Researcher: The surface in question, on a DUF3883 domain-containing protein from Prevotella, consists mostly of strands and loops, with a little helix. The binder is a nanobody, and both chains are numbered sequentially.

Target: MLSVEDDGKTPRYIEVKTTTDSMNNPFYFSATEMRFSREHKEHYYLYRVYTLKQSGQQADVTLLHGSLEELSADPICYQAKVEL

Starting binder: EVQLVESGGGLVQPGGSLRLSCAASGVTISDYITGWFRQAPGKGREFVATHYEYGGYGRTNYADSVKGRFTISRDNAGNSVYLQMNSLRAEDTAVYYCLFIKIILPGGPRANLYWGQGTQVTVSS

Co-folded model of the target and the binder:
Amino acid sequence: MLSVEDDGKTPRYIEVKTTTDSMNNPFYFSATEMRFSREHKEHYYLYRVYTLKQSGQQADVTLLHGSLEELSADPICYQAKVEL
Amino acid sequence: EVQLVESGGGLVQPGGSLRLSCAASGVTISDYITGWFRQAPGKGREFVATHYEYGGYGRTNYADSVKGRFTISRDNAGNSVYLQMNSLRAEDTAVYYCLFIKIILPGGPRANLYWGQGTQVTVSS
Repeated sequence: MLSVEDDGKTPRYIEVKTTTDSMNNPFYFSATEMRFSREHKEHYYLYRVYTLKQSGQQADVTLLHGSLEELSADPICYQAKVEL
Repeated sequence: EVQLVESGGGLVQPGGSLRLSCAASGVTISDYITGWFRQAPGKGREFVATHYEYGGYGRTNYADSVKGRFTISRDNAGNSVYLQMNSLRAEDTAVYYCLFIKIILPGGPRANLYWGQGTQVTVSS
């Protein structure tokens, strides 16, 4: 499942998020994924695969080009320690 | 003809483990996004895990409810996908479906899907 840019040779960095629901169903990604997308934003793509149907052989795909920072995201996990 | 056959389901006590397998024929598994979805009675299918390779690098995603307990893996030579399920809970009871997805880039924003027939996992004392 390798994809290239329109020049046929420059690789894309592809992240795939799937759901049986609509495109707007929330999905999760890590701080590492966020940083990587920032560093490589010109070649970073999120493939949102949605409307996965039980009886069908097709699903919808939306391609989002750029950094994940463009998304509306909330942190869901915090790491802490006590320092004395 | 593409065929996906799941196996490894069964009845297990809470805290137990099961390993699901999905054997593929008619496709080369490395060309696909592969994954597992599950469906509890009266509910829609929900995402469990995906695995795909891009440029020889494996990537995995998990639903929050299974992170740390479930591990997806695949064997390209054996054309199979696996789901190791540990620390099982009653809420994990469902039919588990293997799913293969191929994204069609030229010609539009579509993906081809292949679903397995499902394997029942029941977590009960």

Modeller: All the structures and binding effects here are computed, not measured. The starting binder has no reliable placement on the target. It is our initial reference, meaning the best design so far, on which each new design is built.

Researcher: How does binding shift, if at all, with Y54F in CDR2?

Modeller: Tyr54 has no dependable contacts to describe. Predicted binding shifts upward, and Y54F is kept. Phe54 rests against target Leu2 and Ile14, a nonpolar patch that probably prefers a ring without a hydroxyl.

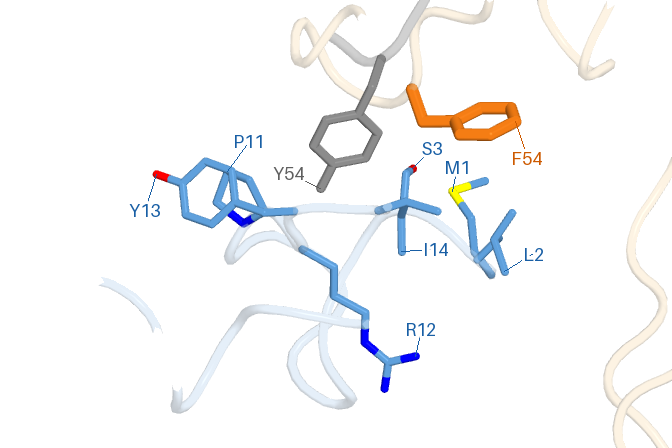
Y54F near target Leu2 and Ile14, with the old side chain gray, the new one orange and target residues blue. The close-ups each come from a single predicted structure, whose polar contacts are dashed; the discussion ignores those that don't recur across predictions.

Researcher: Where does L105Y with N112L, both in CDR3, stand against the reference?

Modeller: Leu105 contacts target Leu2 and Tyr47, and Asn112 hydrogen-bonds to target Gln58. The design is predicted to fall behind. Tyr105 keeps both partners and hydrogen-bonds to target Tyr47, while Leu112 meets target Gly56. Losing the Gln58 bond may contribute.

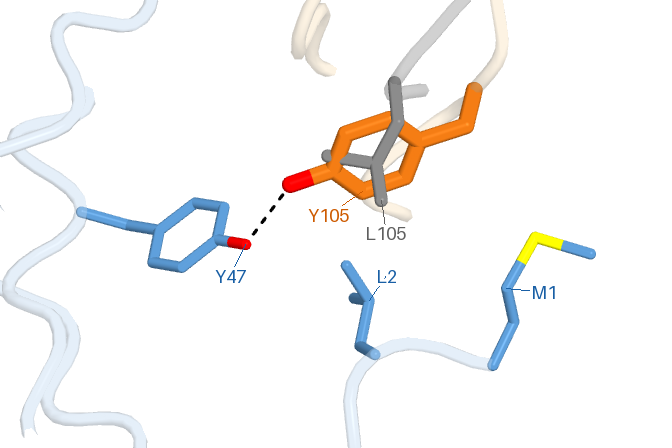
L105Y beside target Met1, Leu2 and Tyr47.

Researcher: Do Y52W and G55H in CDR2 push affinity up or down?

Modeller: Tyr52 lies along target Ile14, Glu15 and Val16, hydrogen-bonding to each, and Gly55 grazes target Ser3. Predicted affinity goes far down, with no reliable placement. Added bulk at either position may crowd the interface.

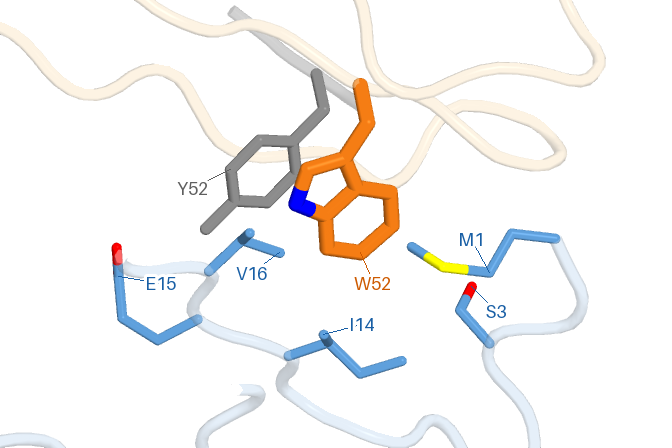
Y52W beside target Ile14, Glu15 and Val16.

Researcher: Does binding shift with I101L in CDR3?

Modeller: Ile101 only brushes target Thr18. Modelled binding shifts sharply downward, and the binder's position becomes uncertain. So faint a contact doesn't explain the loss.

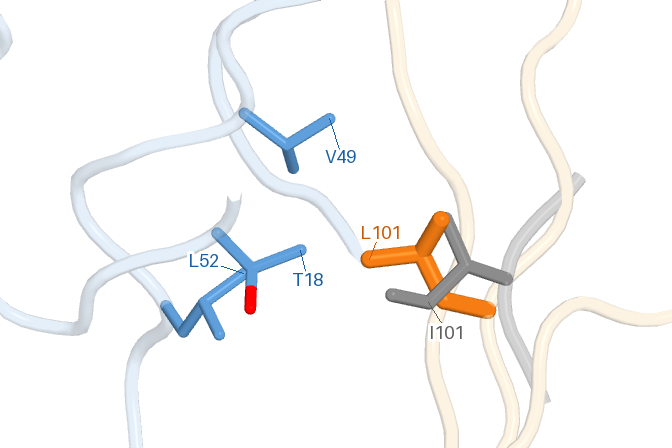
I101L with target Thr18, Val49 and Leu52.

Researcher: Where does R59N in CDR2 stand?

Modeller: Arg59 forms salt bridges with target Glu15 and Glu33. The prediction puts this design behind the reference, without a dependable complex. Short, neutral asparagine presumably cannot replace a long, positive side chain between two acids.

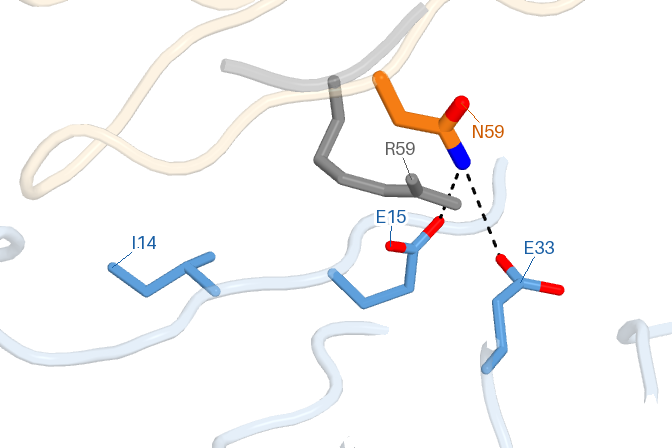
R59N with target Ile14, Glu15 and Glu33.

Researcher: Does N112L alone move affinity up or down?

Modeller: It replaces the asparagine bonded to target Gln58, and expected affinity goes down. Leu112 merely skims target Gln57 and Gln58, and binder Tyr57 loses target Ile14 and Phe36. The lost hydrogen bond seems to go uncompensated here.

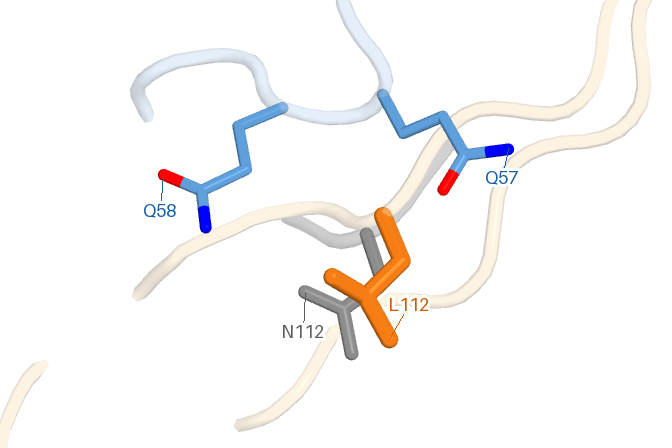
N112L beside target Gln57 and Gln58.

Researcher: How does binding shift with Y32F, N112L and L113Q together?

Modeller: Tyr32 in CDR1 has no lasting contact, Asn112 bonds to target Gln58, and Leu113 in CDR3 lies against target Leu52, Gln57, Gln58 and Ala59. Predicted binding shifts upward, so all three join Y54F in the reference.

Gln113 retains a backbone bond with target Gln57 and adds hydrogen bonds to the backbone of target Lys53 and Gln58. Phe32 and Leu112 touch little or nothing, while binder Leu99 and Ile101 gain nonpolar contacts. An amide satisfying exposed backbone is a plausible cause, though L113Q is not isolated.

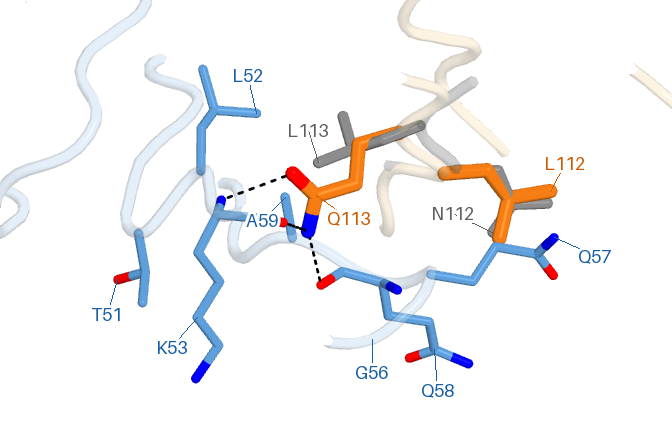
L113Q and N112L with target Leu52, Lys53, Gln57 and Gln58.

Researcher: Where does I33L in CDR1 stand against that reference?

Modeller: Ile33 sits against target Val16. The design comes out behind in the prediction. Leu33 keeps that contact, but binder Leu99 loses target Leu52 and binder Ile101 loses target Val49. Different branching may alter how the binder seats.

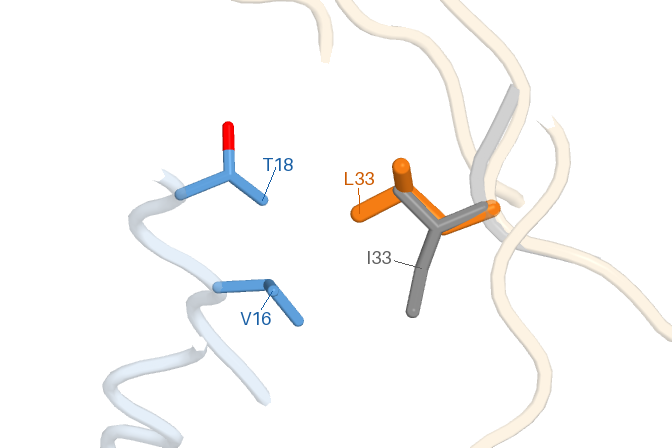
I33L beside target Val16 and Thr18.

Researcher: Which way do Y57Q, L99I and L105Y push affinity?

Modeller: Tyr57 in CDR2 covers target Tyr13, Ile14 and Phe36. In CDR3, Leu99 meets target Leu52, and Leu105 meets target Leu2 and Tyr47. Computed affinity goes down. Ile99 keeps its partner and Tyr105 adds hydrogen bonds, but Gln57 holds no stable contact and binder Arg59 loses both salt bridges. The CDR2 losses probably outweigh the gains.

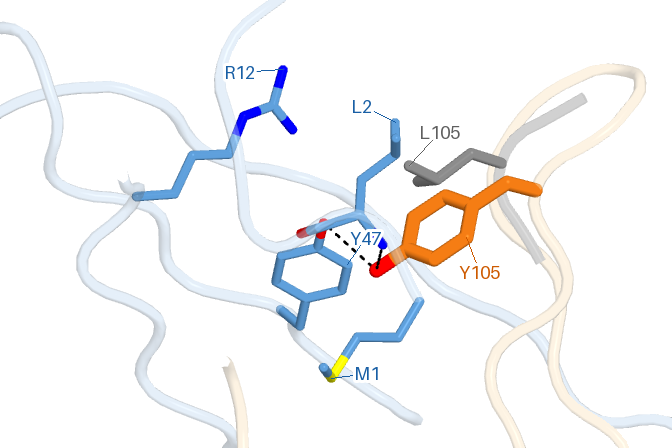
L105Y with target Met1, Leu2, Arg12 and Tyr47.

Researcher: Is there a shift with Y52S, Y57Q and L105Y?

Modeller: Both original tyrosines line the target strand around Ile14, and Leu105 meets target Leu2 and Tyr47. Predicted binding hardly shifts. Ser52 grazes target Val16, Gln57 bonds to the target's Arg12 backbone, and Tyr105 bonds to target Tyr47. Binder Arg59 and Asn61 gain bonds to the target backbone, perhaps offsetting a lost salt bridge to target Glu33. The reference stays.

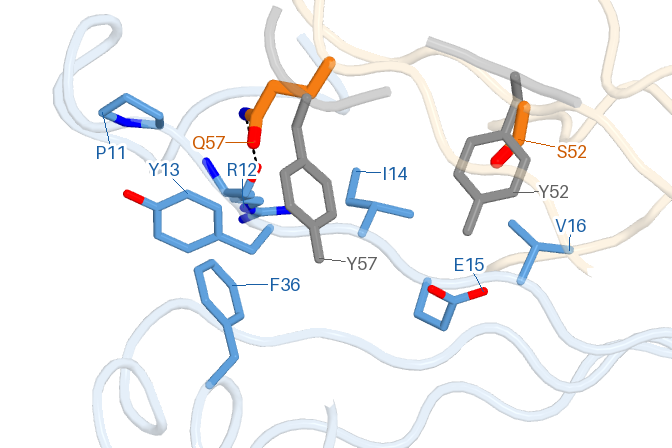
Y57Q and Y52S with target Arg12, Tyr13, Val16 and Phe36.

Researcher: Where does the combination of Y52S, L99I and I101L stand?

Modeller: Tyr52 bonds to that strand, Leu99 touches target Leu52, and Ile101 touches target Val49 and Leu52. The design is modelled about level with the reference, which stays. Ser52 makes little contact, Ile99 and Leu101 both reach target Leu52, and binder Phe54 gains target Val16. The effect of I101L apparently depends on the surrounding sequence.

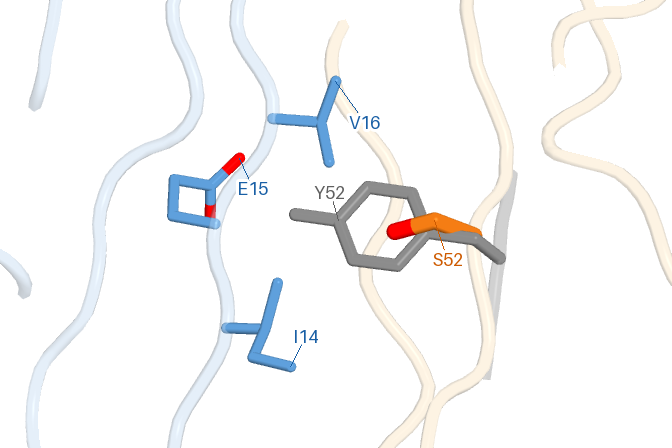
Y52S beside target Ile14, Glu15 and Val16.

Researcher: Does Y52N send affinity up or down?

Modeller: Tyr52 hydrogen-bonds to target Glu15 and the backbone of target Ile14 and Val16. Predicted affinity goes steeply down, leaving no trustworthy complex. Asparagine's amide may fit poorly against this strand, but no contacts confirm that.

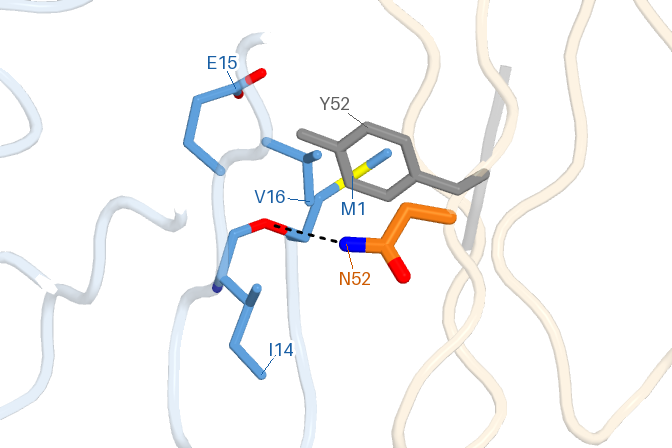
Y52N with target Ile14, Glu15 and Val16.

Researcher: How does binding shift with L105Y alone?

Modeller: Leu105 rests on target Leu2 and Tyr47. There is no appreciable predicted shift, so leucine stays. Tyr105 contacts only target Leu2, suggesting that the ring offers no net advantage.

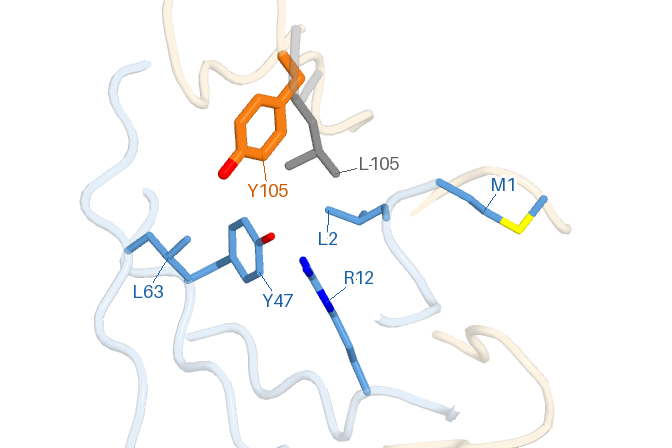
L105Y near target Leu2, Tyr47 and Leu63.

Researcher: And where does Y52S alone stand?

Modeller: It removes the tyrosine bonded to target Ile14, Glu15 and Val16. The design is predicted ahead of the reference and replaces it. Ser52 itself scarcely reaches the target, but binder Arg59 now lies against target Glu15, and binder Asn61 bonds to the target's Val16 backbone. Serine may be small enough to let these neighbours settle where asparagine does not.

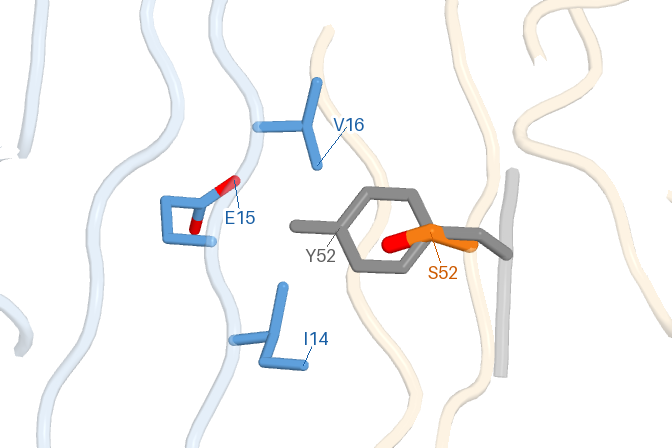
Y52S with target Ile14, Glu15 and Val16.

Researcher: Does A111I in CDR3 push affinity up or down?

Modeller: Ala111 pairs backbone to backbone with target Ala59. Expected affinity goes far down, and no reliable placement remains. A bulky, branched side chain may obstruct the close approach that pairing needs.

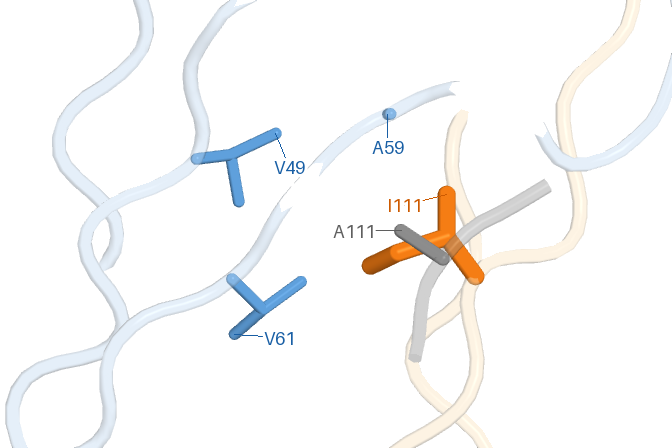
A111I with target Val49, Ala59 and Val61.

Researcher: What shift comes with L99I and L105D?

Modeller: Leu99 contacts target Leu52, and Leu105 contacts target Leu2 and Tyr47. Modelled binding shifts upward, and both substitutions are kept. Ile99 holds the same partner, while Asp105 only brushes target Leu2. Binder Ile101 gains target Thr18, and binder Arg45 gains target Thr20 and Gln54. Better seating may explain it, but neither substitution can take the credit alone.

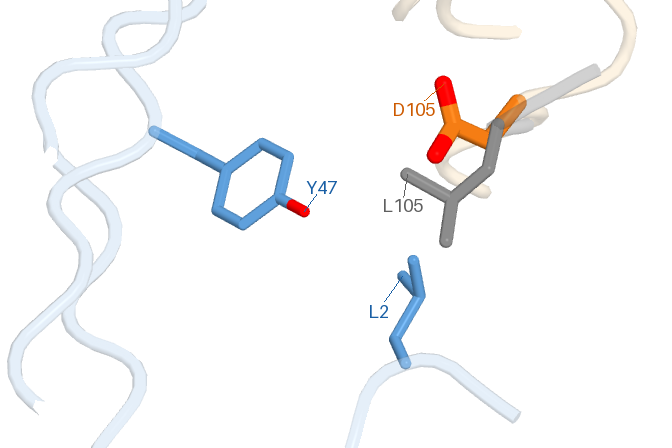
L105D beside target Leu2 and Tyr47.

Researcher: Where does T50G in CDR2 stand?

Modeller: Thr50 lightly touches target Thr18. The design is predicted far behind the reference, with no dependable complex. That contact explains little, though glycine may loosen the strand supporting CDR2.

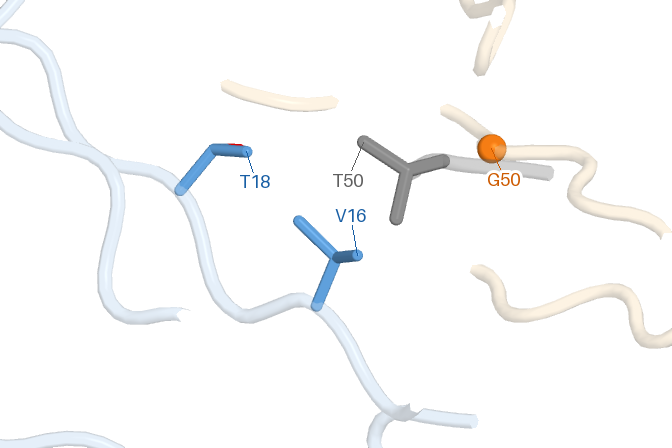
T50G beside target Val16 and Thr18.

Researcher: Which design is best overall?

Modeller: The one carrying Y32F, Y52S, Y54F, L99I, L105D, N112L and L113Q. It is predicted to bind far better than the start, with a confidently modelled interface.

Its sequence: EVQLVESGGGLVQPGGSLRLSCAASGVTISDFITGWFRQAPGKGREFVATHSEFGGYGRTNYADSVKGRFTISRDNAGNSVYLQMNSLRAEDTAVYYCIFIKIIDPGGPRALQYWGQGTQVTVSS

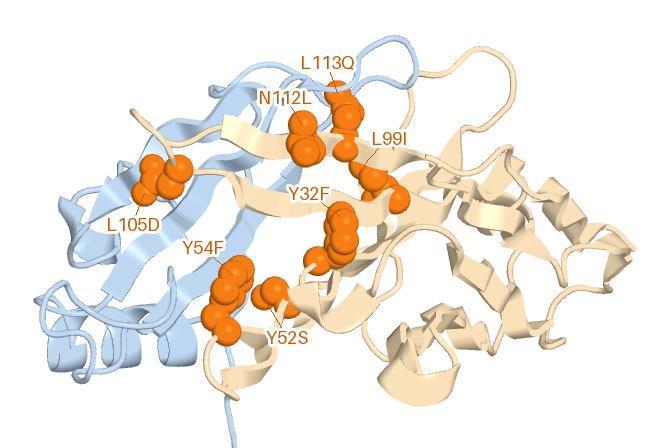
The whole final complex, with the target pale blue, the binder pale orange and side chains that differ from the start as orange spheres.

Researcher: What does this target want from a binder?

Modeller: Around one strand, the predictions favor nonpolar side chains: Phe54 on target Leu2 and Ile14, Tyr57's ring on target Tyr13 and Phe36, and Ile33 on target Val16. Beside them they favor positive Arg59 between target Glu15 and Glu33, a small serine at binder position 52, and Asn61 hydrogen-bonding to the strand.

Target Leu52 gathers a hydrophobic cluster of binder Phe37, Ile99, Ile101 and Trp115. The nearby target backbone takes hydrogen bonds from binder Gln113 and the backbone of compact Ala111. Binder position 105 need not be hydrophobic.

The predictions disfavor binder Asn52, Asn59, Gly50, Leu33 and Ile111, as well as Trp52 paired with His55. Leucine at binder position 101 or 112 calls for care, since each lowers predicted binding alone yet is tolerated alongside certain other substitutions.